This post follows an antibody Fv, a paired VH and VL, as it is redesigned against an N-acetyltransferase from Nocardioides. Such enzymes transfer an acetyl group from acetyl-CoA to an amine. The sequence used here may be just one domain of the protein.

Target sequence: MDVTVQENAAAHRYEAVDETGAVAGFVEFVDHRGTRLLFHTEVDDAYEGQGVGGALARQVLDQALAAGLDVRVTCPFLTSWIGRHPEYADKVTLG

Starting binder: VH: QVQLVQSGAEVKKPGESVKVSCKASGYIFEIFDPHWVRQAPGQGLEWMGWIFTEDQFVQYNEKFKGRVTITADKSTSTAYMELSSLRSEDTAVYYCARLTLFRSYWGQGTTVTVSS VL: DIQMTQSPSSLSASVGDRVTITCKASQNIGKKLAWYQQKPGKAPKLLISSASILRSGVPSRFSGSGSGTDFTLTISSLQPEDFATYFCQQLKTSSTTFGQGTKVEIK

A model of the two together, with the target as the first chain:
Amino acid sequence: MDVTVQENAAAHRYEAVDETGAVAGFVEFVDHRGTRLLFHTEVDDAYEGQGVGGALARQVLDQALAAGLDVRVTCPFLTSWIGRHPEYADKVTLG
Amino acid sequence: QVQLVQSGAEVKKPGESVKVSCKASGYIFEIFDPHWVRQAPGQGLEWMGWIFTEDQFVQYNEKFKGRVTITADKSTSTAYMELSSLRSEDTAVYYCARLTLFRSYWGQGTTVTVSS
Amino acid sequence: DIQMTQSPSSLSASVGDRVTITCKASQNIGKKLAWYQQKPGKAPKLLISSASILRSGVPSRFSGSGSGTDFTLTISSLQPEDFATYFCQQLKTSSTTFGQGTKVEIK
């Protein structure tokens, strides 16, 4: 399924939004001195098996890096996903 | 399974403070970002504040700013809410809760009674 | 601050009736709205997330609709166990807020 990731700074989340405007998944973050820590990911069970997790991961990392942020990742989902997509491994700090 | 276990009921006098604890189990450390919500007898739910435990960043409902302090101890997976200068209007059940877009986990509630 | 206004404050209905509860947000929250059921002496239970997504284990007679500022919870055929207070919650911001609640009483 097609989702578009949008940043919701007021809620400290990146949100994967479907064509109806519903949030199918999100990544939580906290900002400290230009470093963005990505620490928690959920995909709604209602959207399980529809590629939301991968789309969320790719779009979140692309958007954070394009914004010039120093990206740290402690979220287990994103850590595992980056392990399978090594083009991101040298662009972020894991741990 | 996520469980939130709160400290026991408190009876207080006006002007005193109360500190309620909320211990989490069944989750990994970085996702324990509890909200505090209270409910006075016969009333609705009133959000008090929330803590990002990763950097100890706290947001408060402005109504309580100056009287409420929310903290967390990562090593024990425990959050605390302290409400000072208690008044009879602060009589309520106080809940800690993990509230996300898709899930909610609530503690059992802590009854705080403020009486002269 | 995003204010959530529910109506009605209370209602009485018979078993089998269709019940409609509304919630209005003071600003556009998209679909970042949850509905909760609360029975006396218990913590709230999440029924619906994202305005319309029914949580696992919640009876199909419950449904939600709306986007933006106007939202509706519907119980299609009221059952005796549906006697409770219902709350909406906005999750557009971390400073989440609740409607004041709607008490549903069975005639």
């Amino acid at each position: 399924m097609d989702v578009t990731v949008q940043e919701n700074a007021a809620a400290h989340r990146y949100e994967a939004v479907d064509e109806t405007g519903a949030v199918a998944g999100f990544v939580e973050f906290v900002d400290h001195r230009g470093t963005r820590l990505l620490f928690h990911t959920e995909v709604d069970d209602a959207y399980e098996g529809q590629g939301v997790g991968g789309a969320l991961a790719r779009q979140v990392l692309d958007q954070a890096l394009a914004a010039g942020l120093d990206v740290r990742v402690t979220c287990p989902f994103l850590t595992s996903w980056i392990g399978r997509h090594p083009e991101y491994a040298d662009k972020v700090t894991l741990g | 399974q996520v469980q939130l276990v709160q400290s026991g009921a408190e009876v207080k006098k006006p002007g005193e403070s109360v500190k309620v604890s909320c211990k989490a189990s069944g989750y990994i450390f970085e996702i324990f970002d509890p909200h505090w919500v209270r409910q006075a007898p016969g009333q609705g739910l009133e959000w008090m504040g929330w803590i990002f435990t990763e950097d100890q960043f706290v947001q408060y409902n402005e109504k309580f700013k100056g009287r409420v302090t929310i903290t967390a101890d990562k090593s024990t997976s425990t959050a605390y809410m302290e409400l000072s200068s208690l008044r009879s209007e602060d009589t309520a059940v106080y809940y800690c809760a993990r509230l996300t877009l898709f899930r909610s986990y609530w503690g059992q509630g802590t009854t705080v009674t403020v009486s002269s | 601050d995003i204010q959530m206004t529910q109506s009605p404050s209370s209602l009485s209905a018979s078993v089998g009736d269709r019940v409609t509860i509304t919630c209005k947000a003071s600003q556009n929250i998209g679909k970042k709205l949850a509905w909760y059921q609360q029975k006396p002496g218990k913590a709230p239970k999440l029924l619906i997330s994202s305005a319309s997504i029914l949580r696992s284990g919640v009876p199909s007679r419950f449904s939600g609709s709306g986007s933006g500022t106007d939202f509706t919870l519907t119980i299609s055929s009221l059952q005796p166990e549906d006697f409770a207070t219902y709350f909406c919650q906005q999750l557009k911001t971390s400073s989440t807020t609740f409607g004041q609640g709607t008490k549903v009483e069975i005639k």

Residues are numbered sequentially along each chain, not by an antibody numbering scheme.

The site is mostly a face of β-strands with loops at its edge. It mixes greasy side chains (Phe26, Val30, Leu37, Phe39) with acidic ones (Glu15, Glu28, Glu42, Asp44, Asp45), and Arg13 and His12 lie alongside. In the starting model, the VH CDR3 loop covers the Phe26 and Glu42 region, while VL reaches Ala10, Glu15, Thr20 and Asp44.

Every structure here is a model, and whether a change helps or hurts binding is a computer's forecast that no experiment has checked. Each mutant is compared with the running best, which changes only when a mutant is predicted to beat it.

What does VH Phe32→Lys / Glu54→Leu do? Phe32, in CDR-H1, has no lasting contact with the target. Glu54, in CDR-H2, only grazes target Leu37.

Result: the mutant is predicted to bind better, and both swaps carry forward. The Lys32 side chain hydrogen-bonds to the backbone of Phe39 and rests against that residue, while Leu54 settles on Leu37. A greasy side chain plausibly suits Leu37 better than a charged one, but the pair was tested together, so neither swap can claim the gain.

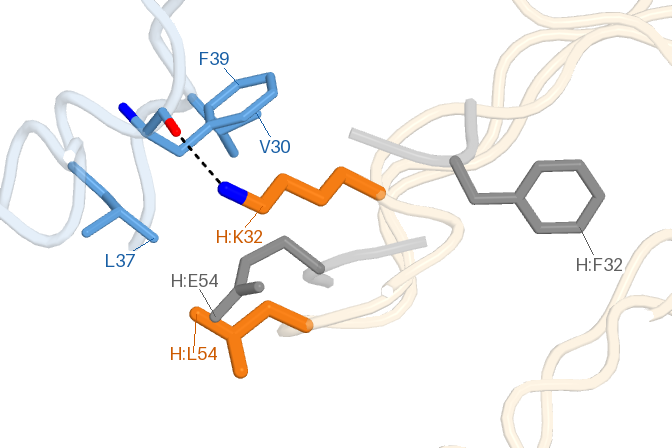
Close-up of VH Phe32→Lys / Glu54→Leu near target Val30, Leu37 and Phe39, with the old side chains gray, the new ones orange and the target's residues blue. These views use one predicted model apiece and draw its polar contacts as dashes; only those that persist from model to model count as bonds in the text.

Can CDR-L3 take VL Leu91→Pro / Thr93→Trp? Leu91 makes a hydrogen bond to Arg13 through its own backbone, and Thr93 sits against Ala10.

Result: computed binding goes down sharply, and the running best stays. Pro91 keeps the backbone hydrogen bond, and Trp93 now leans on Ala11 and His12. Elsewhere, VH Phe52 loses Leu37 and VL Lys31 loses Thr20 and Ala22. The much larger Trp may be pushing the loop out of place, though the model can't separate its effect from proline's.

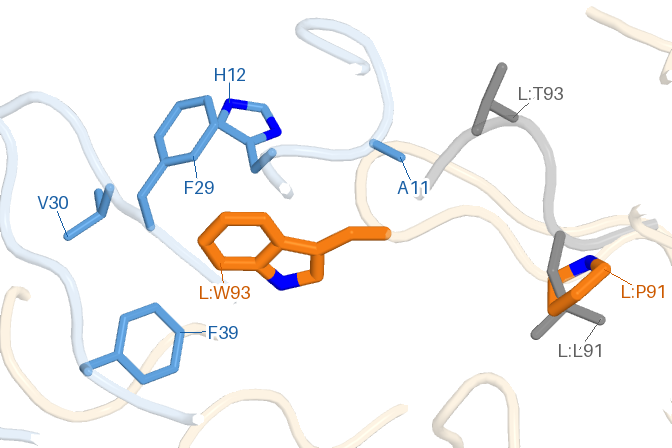
Close-up of VL Leu91→Pro / Thr93→Trp near target Ala11, His12, Phe29, Val30 and Phe39, with the old binder laid onto the new pose.

What if two basic VL residues lose their charge, in Lys31→Phe / Arg55→Gln? Lys31 hydrogen-bonds to Thr20 and lies on Ala22. Arg55 forms a salt bridge with Asp44.

Result: the modelled interface deteriorates badly, and neither swap is kept. Phe31 covers Gly21 and Ala22, but Gln55 holds nothing on the target, and VH Thr100 also loses its contact with Phe26. The missing salt bridge is a plausible cause, since neutral Gln cannot replace it, but Phe31 is not cleared of blame.

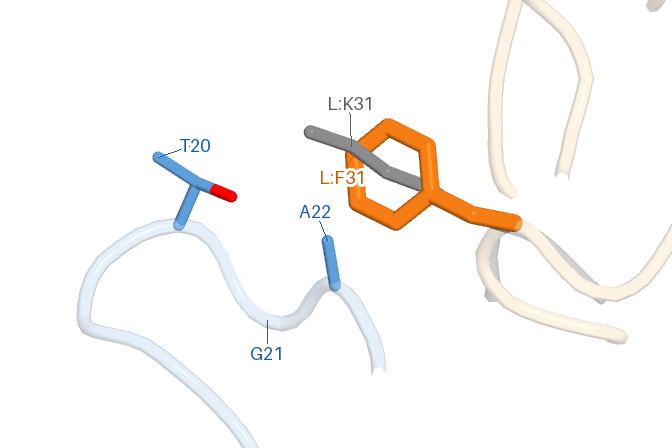
Close-up of VL Lys31→Phe near target Thr20, Gly21 and Ala22.

How does the interface respond to VH Phe102→Leu / VL Ser94→Asp? Phe102 spreads over a wide patch: Val23, Ala24, Gly25, Phe26, Glu42, Val43 and Asp44. Ser94 pairs backbone to backbone with Ala10, and its side chain hydrogen-bonds to His12 and to the backbone of Ala11.

Result: predicted affinity is about level, so the running best is unchanged. Leu102 still reaches Phe26, Glu42 and Asp44, and Asp94 keeps its bonds to Ala10 and His12 while touching Ala11. Leucine is smaller but still greasy, which may be why the narrower contact is tolerated here.

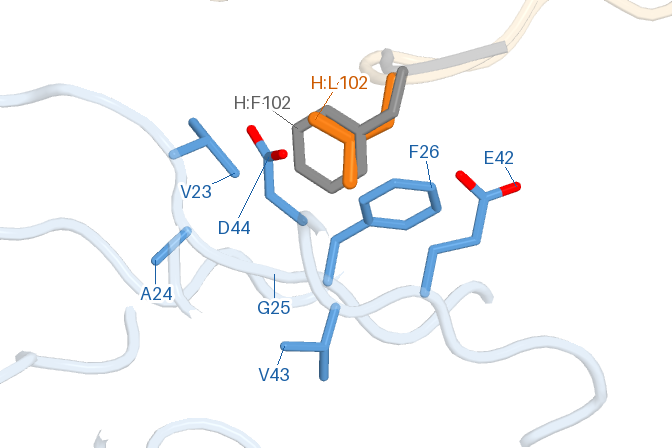
Close-up of VH Phe102→Leu near target Val23, Ala24, Gly25, Phe26, Glu42, Val43 and Asp44.

Does VL Thr93→Ser, the loss of a single methyl group, matter? Thr93 rests on Ala10.

Result: the swap is computed to be neutral, and it is not adopted. Ser93 sits on Ala10 just as threonine did. The two side chains are alike in size and polarity, so a flat outcome is unsurprising.

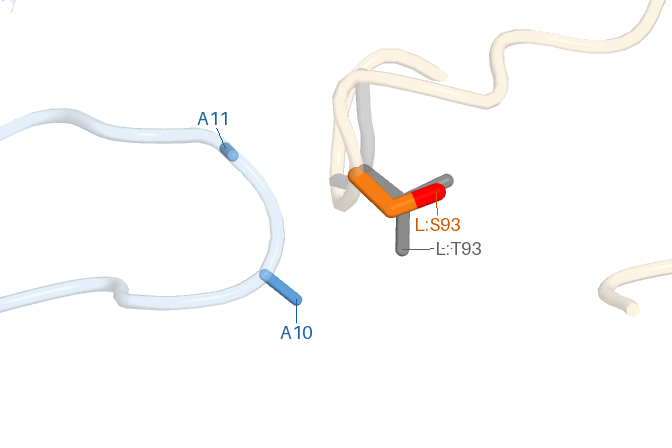
Close-up of VL Thr93→Ser near target Ala10 and Ala11.

What becomes of VH with Asp55→Ser / Thr100→Asp / Phe102→Ala? Asp55 lightly touches Val30 and His32. Thr100 packs against Phe26 and Glu42 and hydrogen-bonds to Glu42. Phe102 covers its broad patch from Val23 to Asp44.

Result: the trio is computed to be strongly unfavorable, and the running best stands. Asp100 now lies against Glu42, Ala102 has only slight contact with Glu42, Asp44 and Asp45, and Ser55 still just brushes Val30. Two negative charges side by side should repel, which probably contributes, though three swaps made together can't be ranked.

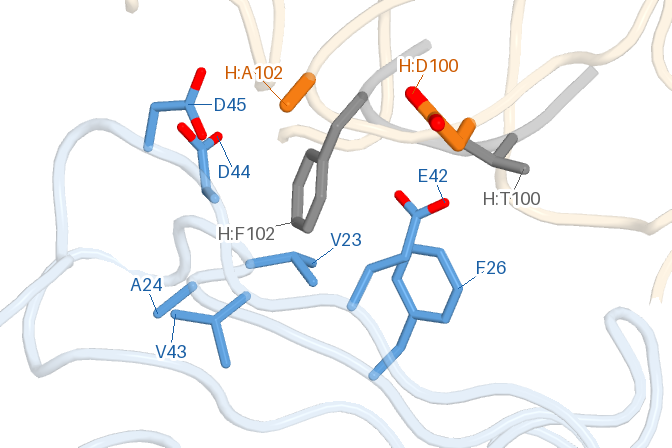
Close-up of VH Thr100→Asp / Phe102→Ala near target Val23, Ala24, Phe26, Glu42, Val43, Asp44 and Asp45.

How much does the leucine at VH 54 contribute? Leu54→Ala tests it alone, trimming a side chain that packs against Leu37.

Result: there is no real change in computed binding, and Leu54 stays in the running best. Ala54 is too short to keep a lasting contact with the target. The contact with Leu37 therefore seems to add little by itself.

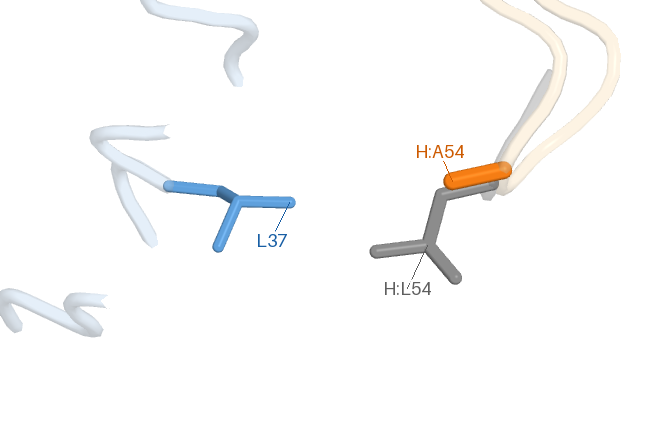
Close-up of VH Leu54→Ala near target Leu37.

Is there room for more bulk in VH Gln59→Leu / Leu101→Trp? Gln59 skims His12, while Leu101 nestles among Arg13, Val23 and Phe26.

Result: this mutant is predicted to bind much worse and is dropped. Yet Trp101 touches the same three residues, and Leu59 still skims His12, so the contacts at the swapped positions don't explain the fall. Neighbors do move: VH Lys32 leaves Phe39, and VH Trp50 trades His12 for Phe39. The size of Trp may be what disturbs them.

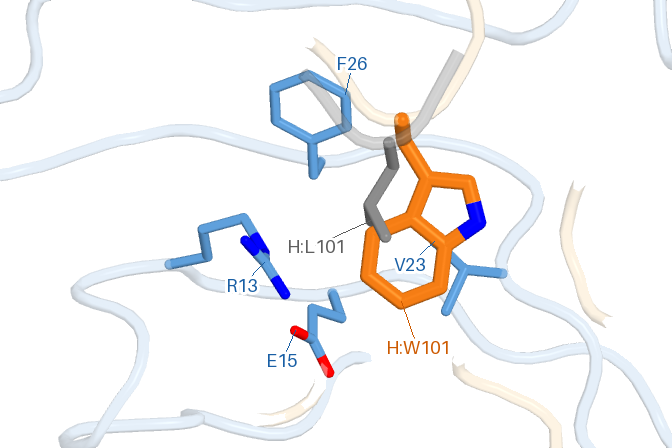
Close-up of VH Leu101→Trp near target Arg13, Glu15, Val23 and Phe26.

Does VH position 100 need its hydroxyl? Thr100→Val keeps a similar shape but removes the polar group. Thr100 packs on Phe26 and Glu42 and hydrogen-bonds to Glu42.

Result: predicted affinity is far lower, and threonine remains. Val100 keeps Phe26 but loses Glu42 altogether. Valine's side chain cannot hydrogen-bond, so the lost bond to Glu42 is the likeliest reason, and here a single swap carries the whole effect.

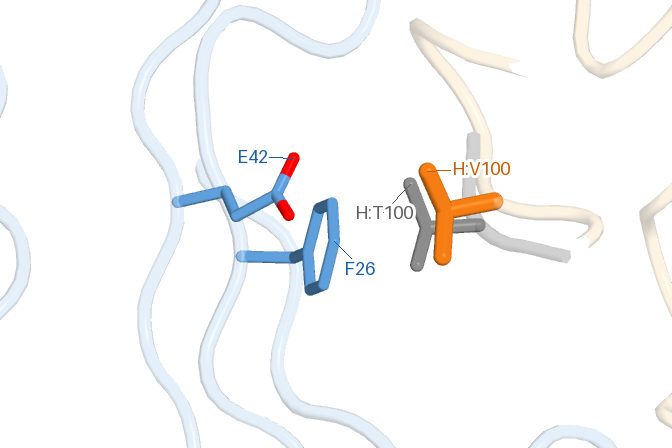
Close-up of VH Thr100→Val near target Phe26 and Glu42.

Can VL position 91 hold an aromatic ring? Leu91→Tyr is tried alone, at a residue whose backbone hydrogen-bonds to Arg13.

Result: computed binding drops steeply, and the running best keeps Leu91. The backbone bond to Arg13 survives, and VL Ser50 even gains contact with Ala22, so the listed contacts give no explanation. Tyrosine's extra size may fit poorly here.

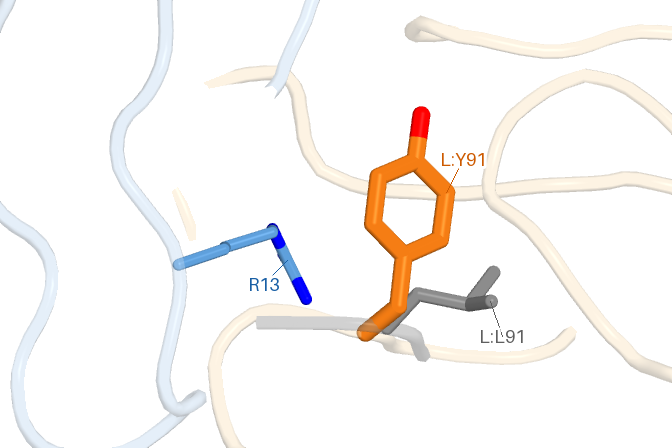
Close-up of VL Leu91→Tyr near target Arg13.

What follows from removing a negative charge with VH Asp33→Ser? Asp33, in CDR-H1, packs against Phe39 but also sits close to Glu28, which carries the same charge.

Result: the modelled interface improves, and Ser33 joins the running best. Ser33 itself has no lasting contact with the target, but neighboring Lys32 now forms a salt bridge with Glu28. Relief from like-charge repulsion is the probable reason.

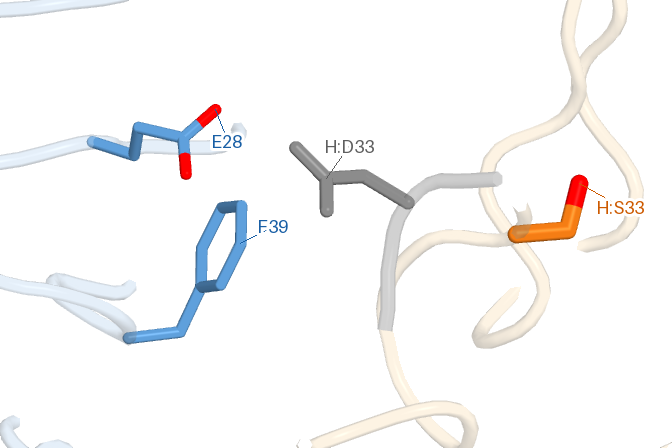
Close-up of VH Asp33→Ser near target Glu28 and Phe39.

Would a polar side chain serve at VH 54? Leu54→Gln replaces a leucine that, in the current model, lies against His32.

Result: the predictions put this mutant level with the running best, which stays as it is. Gln54 makes only glancing contact with Leu37 and Thr74. Around it, Lys32 gives up its salt bridge with Glu28 for a hydrogen bond to the backbone of Phe39, and VH Phe52 and Phe57 pick up Leu37 and His12. These gains and losses may roughly cancel.

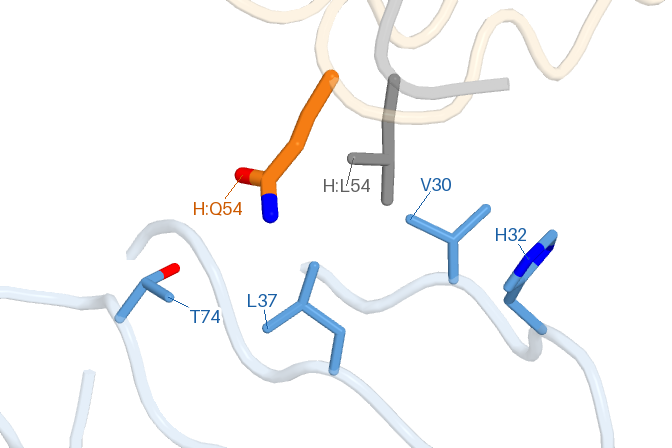
Close-up of VH Leu54→Gln near target Val30, His32, Leu37 and Thr74.

Can a contact be given up in VH while one is added in VL, through VH Arg98→Gly / VL Ser49→Tyr? Arg98 forms a salt bridge with Glu28 and a hydrogen bond to His40. Ser49, a framework residue, slightly touches Asp44.

Result: predicted affinity barely moves, and neither swap is taken up. Gly98 has no side chain to reach the target, while Tyr49 hydrogen-bonds to Asp44 and packs against it. The new polar contact may offset the lost salt bridge, but only separate tests could show that.

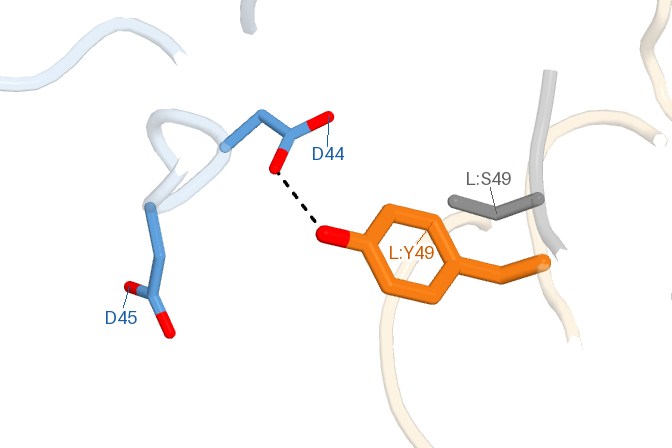
Close-up of VL Ser49→Tyr near target Asp44 and Asp45.

Is the charge at VL 31 needed? Lys31→Leu tests the position alone. Lys31 hydrogen-bonds to both the side chain and the backbone of Thr20 and lies over Gly21 and Ala22.

Result: computed binding holds steady, and lysine is retained. Leu31 keeps only Ala22. Greasy contact with that alanine may make up for the lost hydrogen bonds.

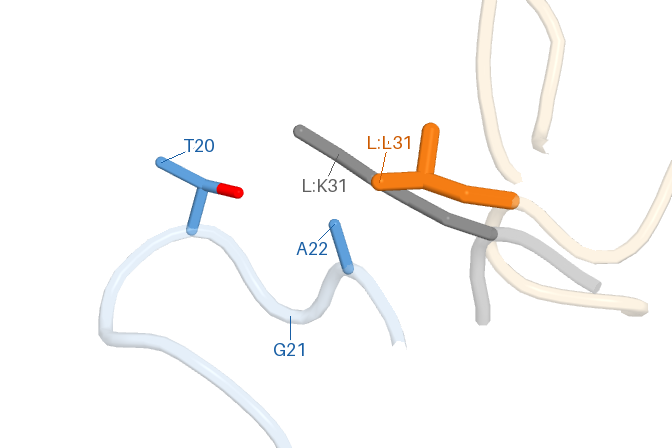
Close-up of VL Lys31→Leu near target Thr20, Gly21 and Ala22.

What does VH Phe52→Val / Asp55→Val / VL Ser94→Tyr change? Phe52 packs on His12, Val30 and Phe39. Asp55 hydrogen-bonds to His32 and packs against it. Ser94 has its backbone pairing with Ala10 and side-chain hydrogen bonds to His12 and to the backbones of Ala10 and Ala11.

Result: the trio is computed to be favorable, and all three swaps carry forward. Val52 keeps Val30 and Phe39, Val55 spans His32 and Leu37, and Tyr94 holds the Ala10 pairing while packing on His12. The gain comes despite lost salt bridges from Lys32 to Glu28 and from Arg103 to Glu42. Added greasy and aromatic contact may outweigh them, but no single swap can be credited.

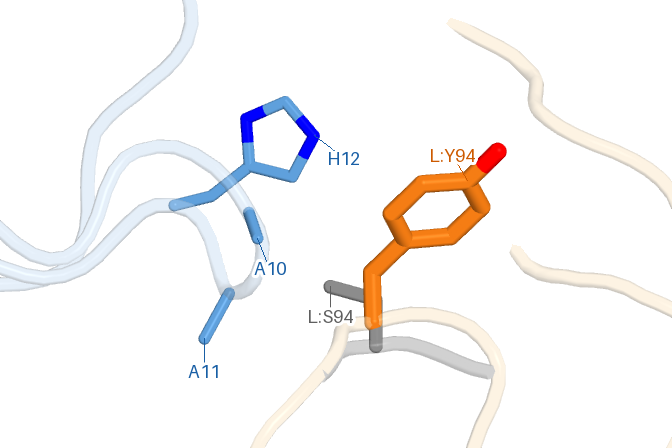
Close-up of VL Ser94→Tyr near target Ala10, Ala11 and His12.

How does the binder take VH Arg103→Lys / VL Ser50→Ile / VL Leu91→Ala? Arg103 has a salt bridge with Asp45, Ser50 touches Val23 and Asp44 lightly, and Leu91 offers its backbone hydrogen bond to Arg13.

Result: there is no clear shift in predicted binding, and the running best is kept. Lys103 loses Asp45 and only brushes Glu42, Ile50 packs on Ala22 and Val23, and Ala91 preserves the backbone bond. Ile50's greasy contact may balance the lost salt bridge.

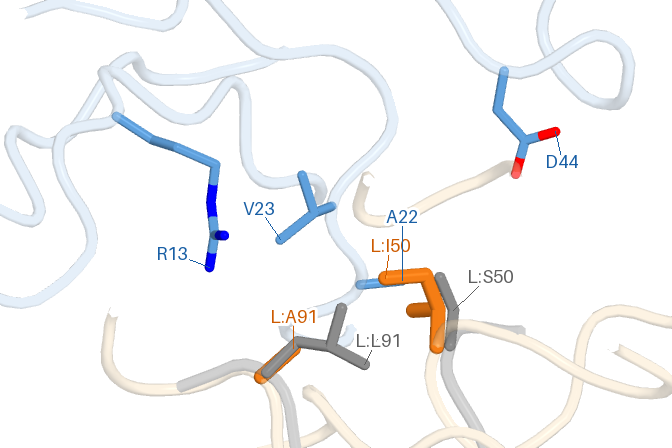
Close-up of VL Ser50→Ile / Leu91→Ala near target Arg13, Ala22, Val23 and Asp44.

Do VH Gln56→Ser / Phe57→Tyr alter CDR-H2? Gln56 makes no lasting contact, and Phe57 packs against His12 and Val30.

Result: the mutant comes out even with the running best and is not adopted. Ser56 still contacts nothing, and Tyr57 sits on the same two residues. Tyrosine keeps the aromatic ring, which probably explains the match.

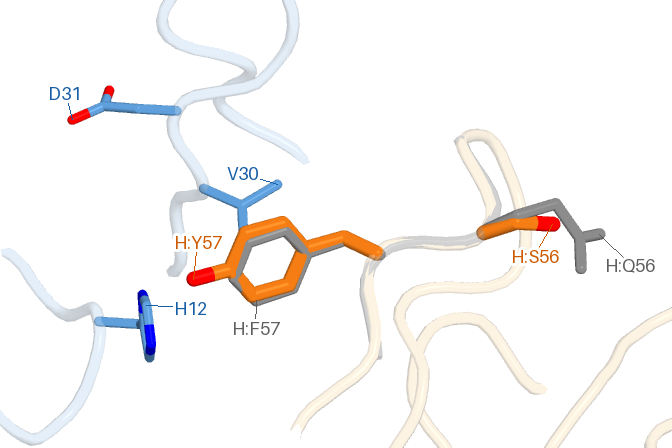
Close-up of VH Gln56→Ser / Phe57→Tyr near target His12, Val30 and Asp31.

The overall best is therefore the mutant with VH Phe32→Lys / Asp33→Ser / Phe52→Val / Glu54→Leu / Asp55→Val and VL Ser94→Tyr. It is predicted to bind far better than the starting design.

Final binder: VH: QVQLVQSGAEVKKPGESVKVSCKASGYIFEIKSPHWVRQAPGQGLEWMGWIVTLVQFVQYNEKFKGRVTITADKSTSTAYMELSSLRSEDTAVYYCARLTLFRSYWGQGTTVTVSS VL: DIQMTQSPSSLSASVGDRVTITCKASQNIGKKLAWYQQKPGKAPKLLISSASILRSGVPSRFSGSGSGTDFTLTISSLQPEDFATYFCQQLKTYSTTFGQGTKVEIK

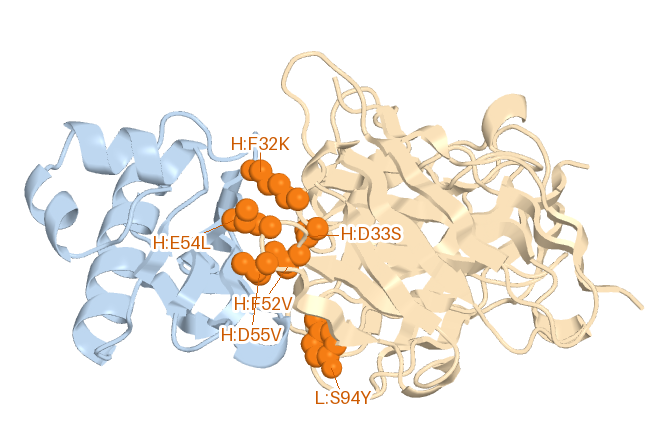
The whole final complex, with the target pale blue, the binder pale orange and the side chains that differ from the start shown as orange spheres.

What does this target want from a binder? The predictions favor a VH CDR3 that meets Phe26 and Glu42 together. Position 100 is the clearest case: it wants a small side chain that can hydrogen-bond to Glu42, as Thr does. Val fails there alone, and Asp fails in a group. Position 102 wants greasy bulk. Phe covers the most surface and Leu passes in a pair, while Ala appears only in a badly losing trio. Leu suits position 101, and Trp is a risk, though it was tested only alongside another swap.

Near Glu28, the predictions favor avoiding negative charge, as the gain from replacing Asp33 shows, and a Lys at VH 32 fits the same logic. Along Val30, Leu37 and Phe39, modest greasy side chains at VH 52 and 55 look promising, though they were tested only together with VL Tyr94. Position 54 is forgiving: Leu, Ala and Gln score alike.

In VL, position 91 should stay free of bulk: Tyr is costly alone, whereas Ala is tolerated in a group. Position 93 accepts Ser or Thr, with Trp suspect. Arg55 is best kept for Asp44, though its loss was tested only together with Lys31→Phe. Lys31 itself can become Leu without a predicted penalty. Salt bridges at this acidic site are not all equally valuable, since changes at VH Arg98 and Arg103 were absorbed when other swaps came with them.